# A nanobody against a DUF1902 protein

The target was a DUF1902 domain-containing protein from a Rhodothermaceae bacterium, possibly just one domain of it. Its site combined a loop bearing two isoleucines and a glutamate with a helix of mixed charged and hydrophobic residues.

Target sequence: MARTYSVTISVYEDGTLAITDSDITGLIIEVSSTEELLAELPRVASELLRLNHGLTDKEIAEAALIPQIIPVDDSVHQQITTALLSLPRQLGACVDHSHSPQYA

Starting nanobody: EVQLVESGGGLVQTGGSLRLSCTASGSLSSFILMGWYRQVPGTQYELVAGISPRGQEYYEDSVKGRFTISRDNAKNTLYLQMNSLKPEDTGMYYCAGFGRGADPFSWGQGTQVTVSS

Structure prediction before any mutation:
């Protein structure tokens, strides 16, 4: 079953991109560029879905992120929207839980 | 390579308070997200509270109003103030962080919190 999760991306005046609201519990990361966002968001979202929502690896791989951007202006909105076209529609096989916390 | 070390756990009565500390071996600015998780053995880890570098906070519904996450960047320390504790708050509490780059995920070893009825 495919699942969709919203992520609200806020853009601050200093160029910081932050997830300020999401259906994924605890997803409140901040990054300094769209490149960093594309690198970090899928990994962190996948781990939080496993840890906080109890999803299996298959469910995570099929999950989709639906971005919503809160820009400072239309130019920034278009720029970030274009960059997010590189964001995978589904998280795919990006999950690696070999380092999941256990006990010592 | 940043190490996280938790402390401040213990045994406390229902209604009591504890403050957990998590000291990092490096700068907290190396994390894009930090938080506290807890686990009762045989269950999944549960996110209790999280904090972003600029201070945006997240709390699980069951701890809202009772727990407060904070950080002191000068001391490289993350805190969890736990008030009005309940037996259901019993568990092993872990400080966790997501760093930047390829694989900068970190957990501490945990600190036990036990709340007696």
């Amino acid at each position: 079953m495919a699942r969709t999760y919203s992520v609200t991306i806020s853009v601050y005046e200093d160029g910081t991109l932050a997830i300020t609201d999401s259906d994924i519990t605890g997803l409140i990361i901040e990054v300094s560029s769209t490149e960093e966002l594309l690198a970090e968001l899928p990994r962190v979202a996948s781990e939080l879905l496993r840890l906080n929502h109890g999803l299996t690896d298959k469910e995570i791989a099929e999950a989709a992120l639906i971005p919503q951007i809160i820009p400072v202006d239309d130019s920034v909105h278009q720029q970030i929207t274009t960059a997010l076209l590189s964001l995978p529609r589904q998280l795919g096989a990006c999950v690696d839980h070999s380092h999941s916390p256990q006990y010592a | 390579e940043v190490q996280l070390v938790e402390s401040g756990g213990g045994l406390v009565q229902t209604g009591g308070s504890l403050r957990l500390s998590c000291t990092a071996s490096g700068s907290l600015s190396s994390f894009i997200l930090m938080g506290w998780y807890r686990q009762v053995p045989g269950t999944q880890y549960e996110l209790v509270a999280g904090i972003s570098p600029r201070g945006q906070e997240y709390y699980e519904d069951s701890v809202k109003g009772r727990f407060t996450i904070s950080r002191d960047n000068a001391k490289n320390t993350l805190y969890l103030q736990m008030n009005s504790l309940k037996p259901e708050d019993t568990g092993m509490y872990y400080c966790a962080g997501f760093g930047r780059g390829a694989d900068p995920f970190s957990w501490g070893q945990g600190t036990q919190v036990t709340v007696s009825s």

Every structure and every effect on binding described here was predicted by computer, not measured. Numbering is sequential along each chain and follows no antibody scheme. Substitutions are always in the nanobody, and target residues are marked as such. The starting design served as the first running best.

## CDR2 on the target loop, CDR3 on the helix

The first mutant was G50S/R100K. G50 in CDR2 only grazed target I28, while R100 in CDR3 formed a salt bridge with target E36. The mutant ranked about level with the start. K100 kept the bridge and S50 made only glancing contact, so both substitutions were probably conservative enough to be tolerated.

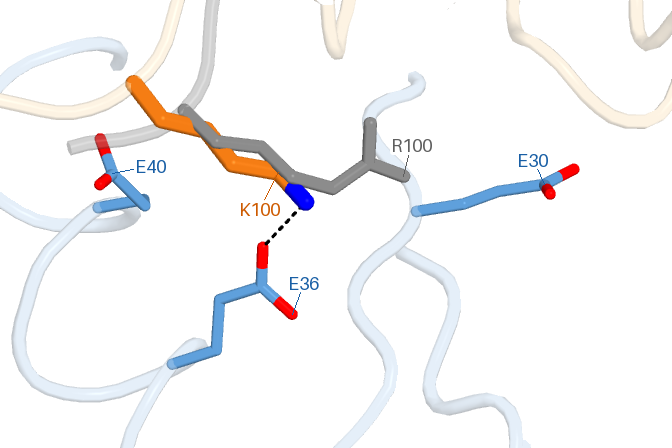
R100K near target E30, E36 and E40, with the old side chain gray, the new one orange and target residues blue. Throughout, dashed lines are the polar contacts of just the one model drawn; only those that persist from model to model count as bonds in the text.

G50V/S52K changed the same glycine along with S52, which lay against target I28 and hydrogen-bonded to target E30. It ranked far lower and could not be placed reliably on the target. Lysine might seem a good partner for glutamate, but there may have been too little room for one or both larger side chains.

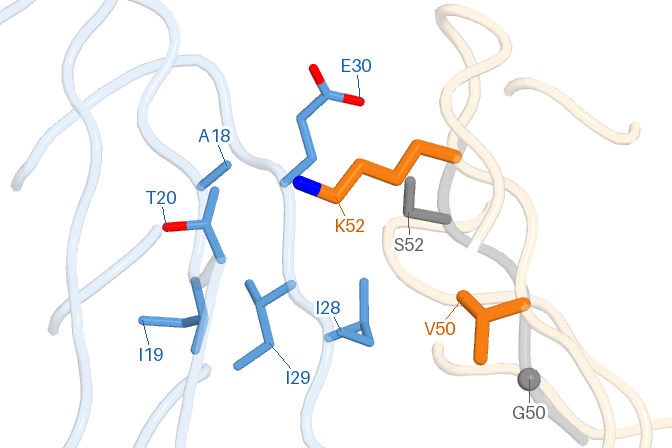
S52K and G50V beside target I28, I29 and E30.

In R54D/F98W/A102G, the CDR2 arginine had formed salt bridges with target D14 and E30 and a hydrogen bond with target T16. F98 had rested on target V44, E47 and L48, while A102 had no steady partner. This mutant underperformed heavily in silico, with no dependable pose. Aspartate was plausibly repelled by the acidic patch, though tryptophan could also have crowded the helix.

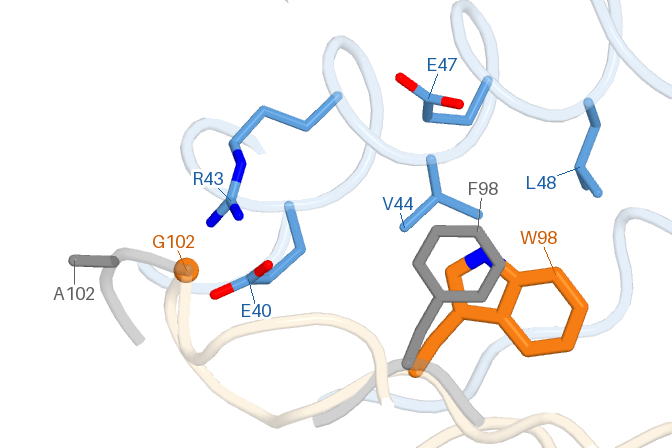
F98W and A102G overlaid on the earlier pose, near target V44, E47 and L48.

I51T/Y58P/F105L altered a faint contact from I51 to target I28, the packing of Y58 on target T25 and G26, and that of F105 on target P101. It ranked far below the running best, and its placement was uncertain. Proline restricts the backbone and may have distorted the end of CDR2, although its effect was not isolated.

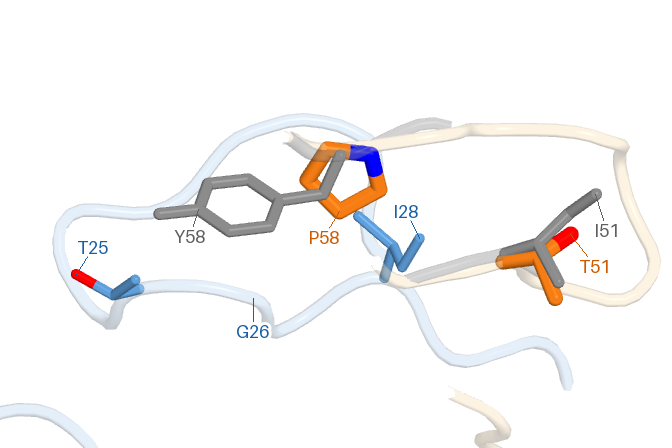
Y58P and I51T overlaid on the earlier pose, near target T25, G26 and I28.

## CDR1 and the hydrophobic center

I32H/F98H/G99D replaced I32 of CDR1, which touched target I29 and E40, the helix-facing F98, and G99, which brushed target E40. The mutant ranked lower. No trustworthy pose emerged, but two hydrophobic contacts had become more polar and an acid had been added near a glutamate, any of which could have been costly.

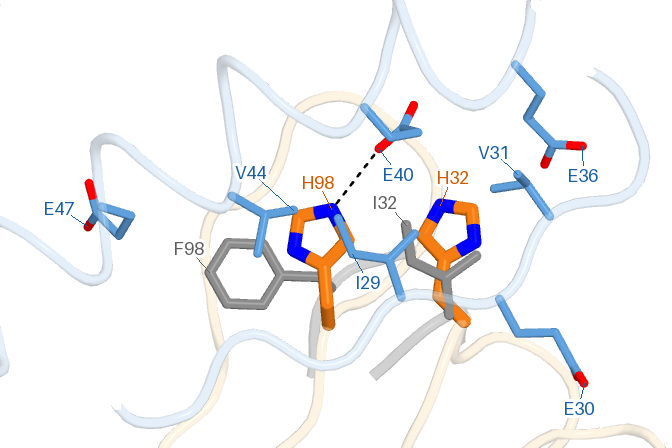
I32H and F98H with target I29, E40, V44 and E47.

L33F/Y58R/R100Y changed L33, which sat on target I28 and I29, together with Y58 on the target loop and the R100 bridge to target E36. It underperformed in silico and gave no reliable contacts. Phenylalanine may have fitted the two isoleucines less well than leucine, but the three effects could not be separated.

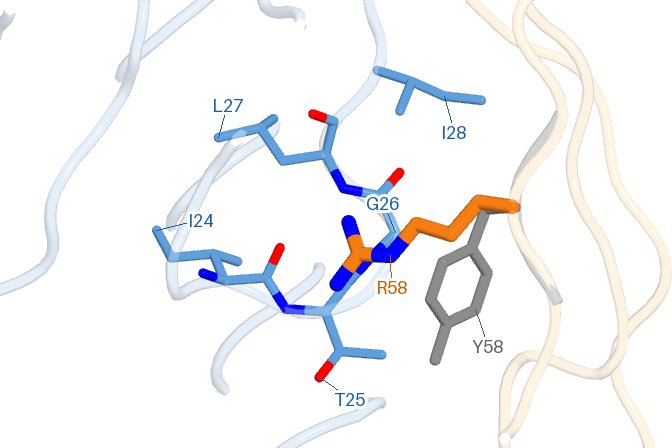
Y58R overlaid on the earlier pose, beside target T25, G26 and I28.

## The acidic patch facing CDR2

In S52R/P53N/P104D, the original S52 and P53 both met target E30, and P104 leaned on target R43. The result ranked far lower, without a settled pose. Both new charges looked complementary to their neighbors, so crowding at position 52 or the loss of two loop-stiffening prolines may have outweighed any attraction.

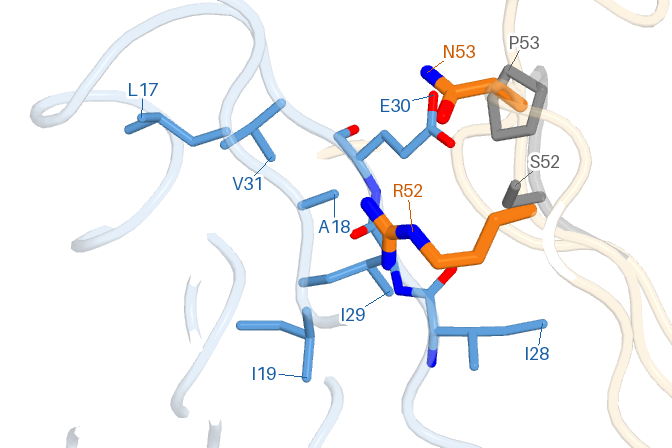
S52R and P53N overlaid on the earlier pose, near target I28, I29 and E30.

R54I/A102G removed the arginine that engaged target D14, T16 and E30, and again trimmed the unpartnered A102. This pair ranked lower and could not be positioned with confidence. Isoleucine cannot form salt bridges, which offered a likely explanation, though glycine might also have loosened CDR3.

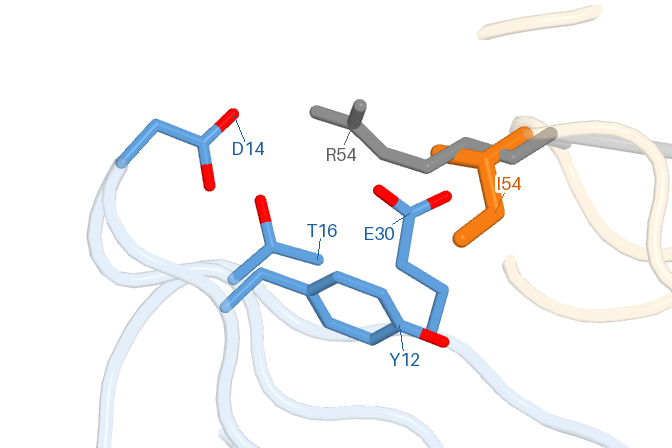
R54I among target Y12, D14, T16 and E30.

## The loop isoleucines and the helix's charged face

I32L/Y58L put leucine in place of I32, on target I29 and E40, and of Y58, on target T25 and G26. The ranking was essentially unchanged, and the start remained the running best. L32 kept the same partners and L58 touched target G26 and I28, suggesting that position 58 did not need a ring. F105 and W107 let go of target P101 at no evident cost.

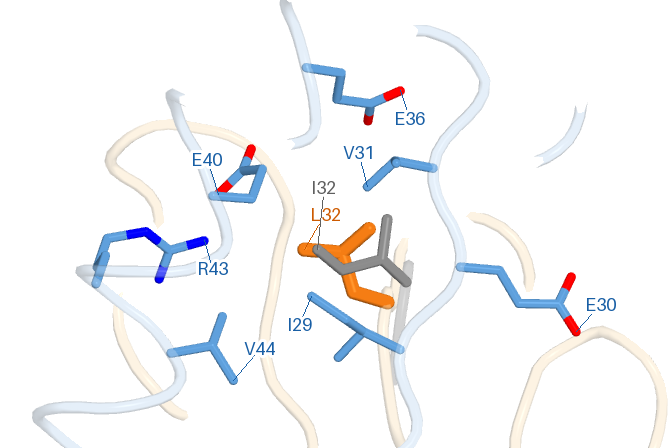
I32L near target I29, E40 and V44.

Y58V/P104R/F105A changed that tyrosine again, along with P104 on target R43 and F105 on target P101. It outperformed the start in silico and became the running best, carrying all three substitutions forward. V58 lay against target I28, R104 formed a salt bridge with target E47, and A105 made a backbone hydrogen bond to the same glutamate. These contacts plausibly outweighed having R104 near the like-charged target R50, although no single substitution could be credited.

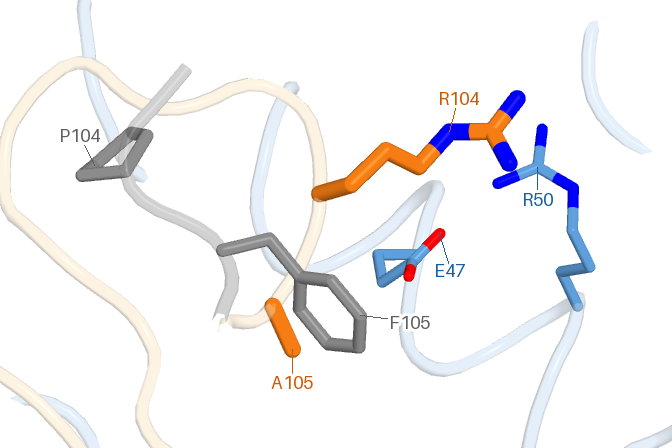
P104R and F105A near target E47 and R50, with the two binders superimposed.

S52A/G101L came next. In the new running best, S52 touched target I28 and G101 made a backbone hydrogen bond to target E40. The mutant ranked about the same and was not kept. A52 contacted target I28 and E30, while L101 packed against target E40 and made backbone hydrogen bonds to it and to target R43. The added contacts brought no clear gain, but position 52 appeared to manage without its hydroxyl.

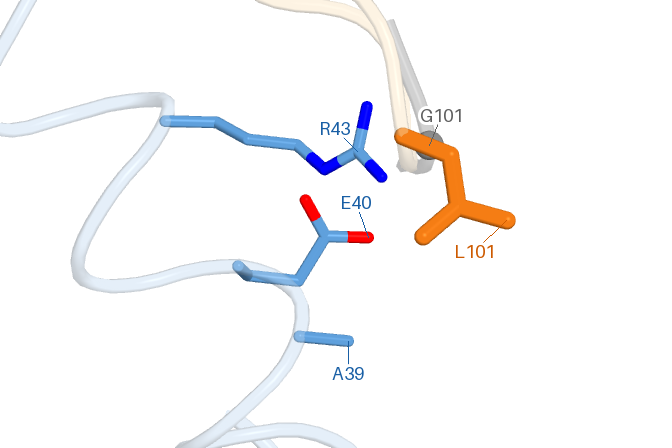
G101L beside target A39, E40 and R43.

## CDR3 near target E36 and E40, and the tip of CDR2

P53S/G99H/R100N altered the P53 contact with target E30, the light touch of G99 on target E40, and the R100 bridge to target E36. It ranked far below the running best, and no convincing pose was found. Proline and glycine have unusual backbone preferences, so replacing them may have reshaped both loops.

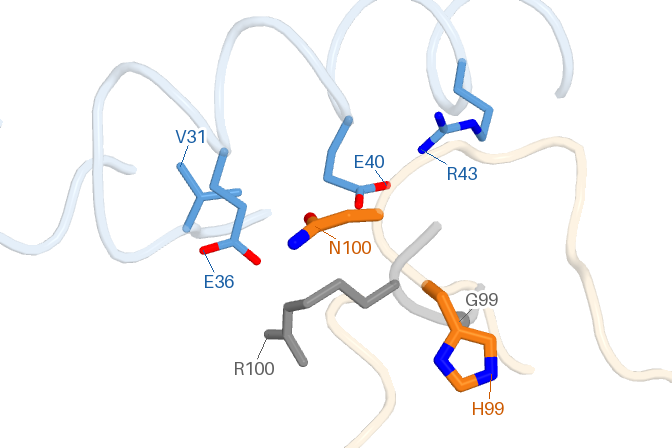
R100N and G99H overlaid on the earlier pose, near target E36, E40 and R43.

P53S/R100F/D103T changed the same proline and arginine, plus D103, which formed a salt bridge with target R43. It underperformed by a wide margin in silico, leaving its contacts unresolved. Losing the D103 bridge was one plausible cause, and P53S, shared with the previous mutant, was another.

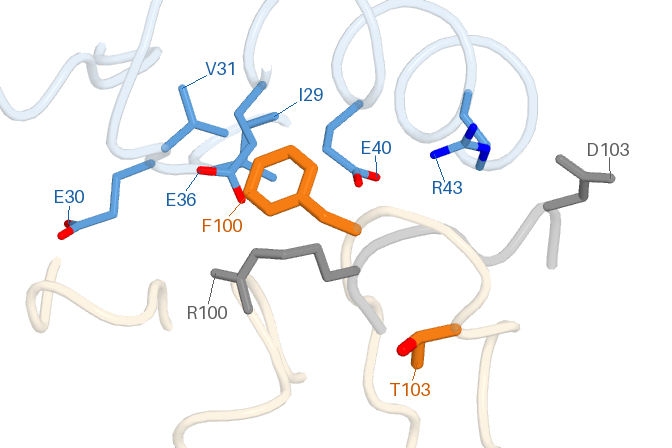
R100F and D103T overlaid on the earlier pose, near target E36, E40 and R43.

S52R/R54K/F98N replaced S52 on target I28, R54, now against target Y12 and E30, and F98 on target V44, E47 and L48. It ranked far lower and lacked a credible pose. A long side chain at 52 and the loss of F98 had each appeared in earlier low-ranking mutants, making both suspects without clearing R54K.

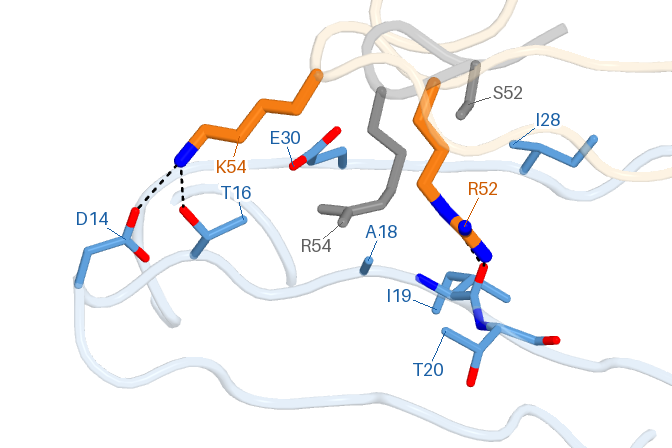
R54K and S52R with target D14, T16, I28 and E30.

Q56K/R100F changed Q56, which touched target I28 and hydrogen-bonded to the backbone of target T20, and gave up the R100 bridge to target E36. It ranked far higher, and both substitutions joined the running best. K56 stayed on target I28, F100 packed against target E40, and F98 traded target V44 for target L51.

The new ring may have covered the glutamate's aliphatic stem, while lysine may have suited the generally acidic surroundings, though it formed no salt bridge. The contacts did not fully explain so large a gain. Since R100F also appeared in P53S/R100F/D103T, its companions there probably drove that drop.

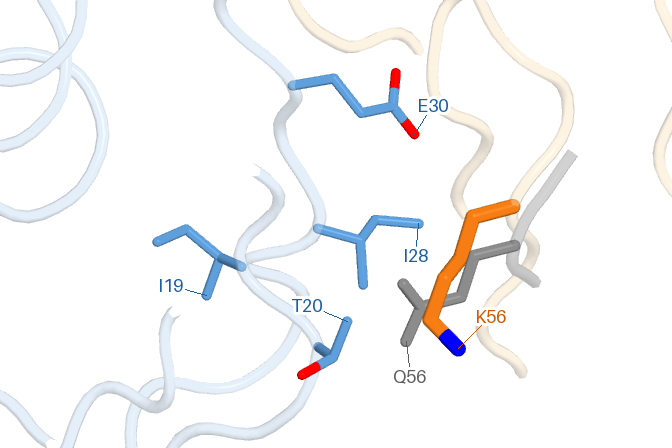
Q56K near target T20, I28 and E30.

## Along the helix from target E40 to L51

I32Y/A102D enlarged I32, which lay on target I29 and E40, and put a charge on A102, which skimmed target R43. The mutant ranked far lower, with no reliable placement. Leucine had been tolerated at 32, whereas histidine and tyrosine both accompanied drops, hinting that rings fitted poorly there. Aspartate next to D103 could also have disturbed CDR3.

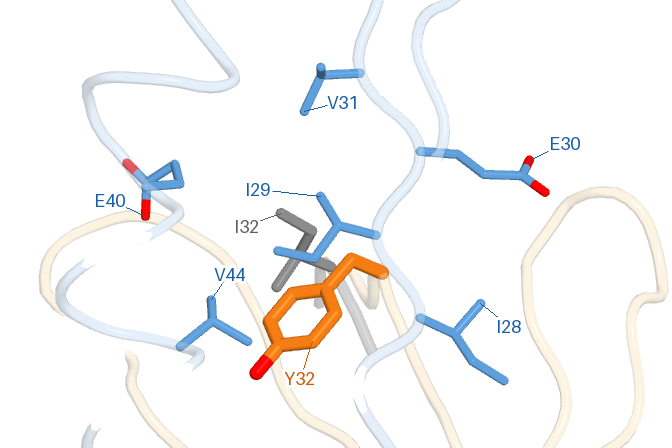
I32Y among target I29, V31, E40 and V44.

F98T/F100Y changed two phenylalanines, F98 on target E47, L48 and L51 and F100 on target E40. In silico it underperformed severely, and its pose was uncertain. Threonine probably covered too little of the hydrophobic helix surface, although a cost from the tyrosine hydroxyl could not be excluded.

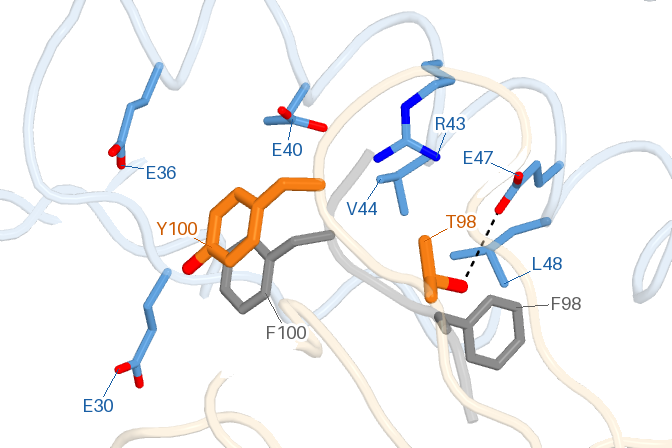
F98T and F100Y facing target E40, V44, E47 and L48.

S52K/D103E/R104Y altered three polar links: the S52 hydrogen bond to target E30 and the salt bridges from D103 to target R43 and from R104 to target E47. It ranked far beneath the running best and yielded no dependable contacts. Bulk at 52, a longer acid at 103 or the missing charge at 104 could each have contributed.

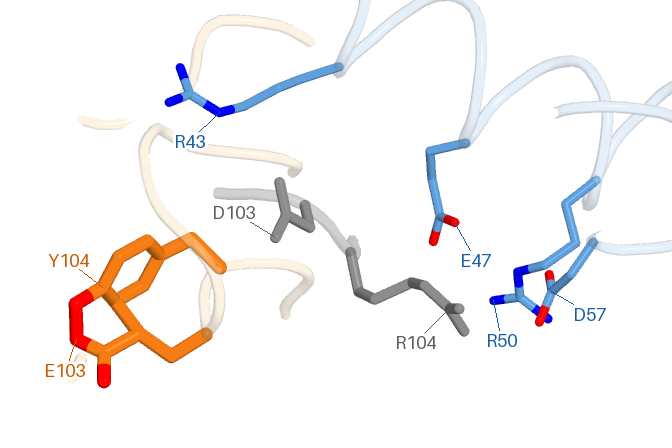
R104Y and D103E overlaid on the earlier pose, near target R43, E47 and R50.

K56V/F98A/A105H replaced K56 on target I28, F98 on the helix, and A105, which made a backbone hydrogen bond to target E47. This mutant also ranked far lower, with no clear pose. Removing the F98 ring likely left a gap against target L48 and L51, though the other substitutions may have mattered too.

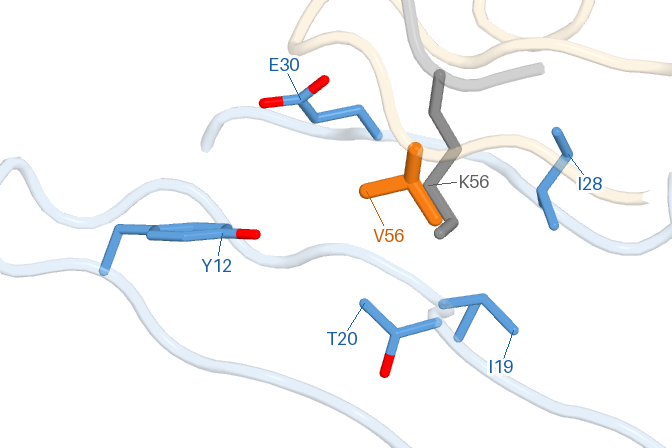
K56V beside target T20, I28 and E30.

## The interface as a whole

The best design overall was Q56K/Y58V/R100F/P104R/F105A. It ranked far higher than the start, and its interface was predicted with moderate confidence.

Final nanobody: EVQLVESGGGLVQTGGSLRLSCTASGSLSSFILMGWYRQVPGTQYELVAGISPRGKEVYEDSVKGRFTISRDNAKNTLYLQMNSLKPEDTGMYYCAGFGFGADRASWGQGTQVTVSS

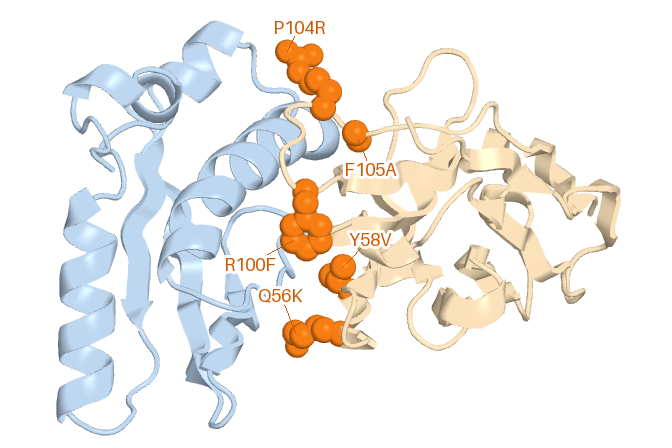
The final complex, with the target pale blue, the binder pale orange and side chains that differ from the start as orange spheres.

The predictions favored a hydrophobic center, with aliphatic residues at 32, 33 and 58 over target I28 and I29, and phenylalanine at 98 against target L48 and L51, supported by framework Y37 and W107. In CDR2 they favored a small residue at 52 and arginine at 54, facing target D14 and E30. Lysine at 56 and phenylalanine at 100 were favored as a pair. Along the helix, the preferred design matched charges, with D103 opposite target R43 and R104 opposite target E47, followed by a small A105.

The predictions argued against long basic side chains at 52, rings at 32, proline at 58, and replacing P53, R54, F98, G99 or D103. Because every mutant carried several substitutions, these preferences remained inferences, best supported where a pattern recurred, as at positions 52 and 98.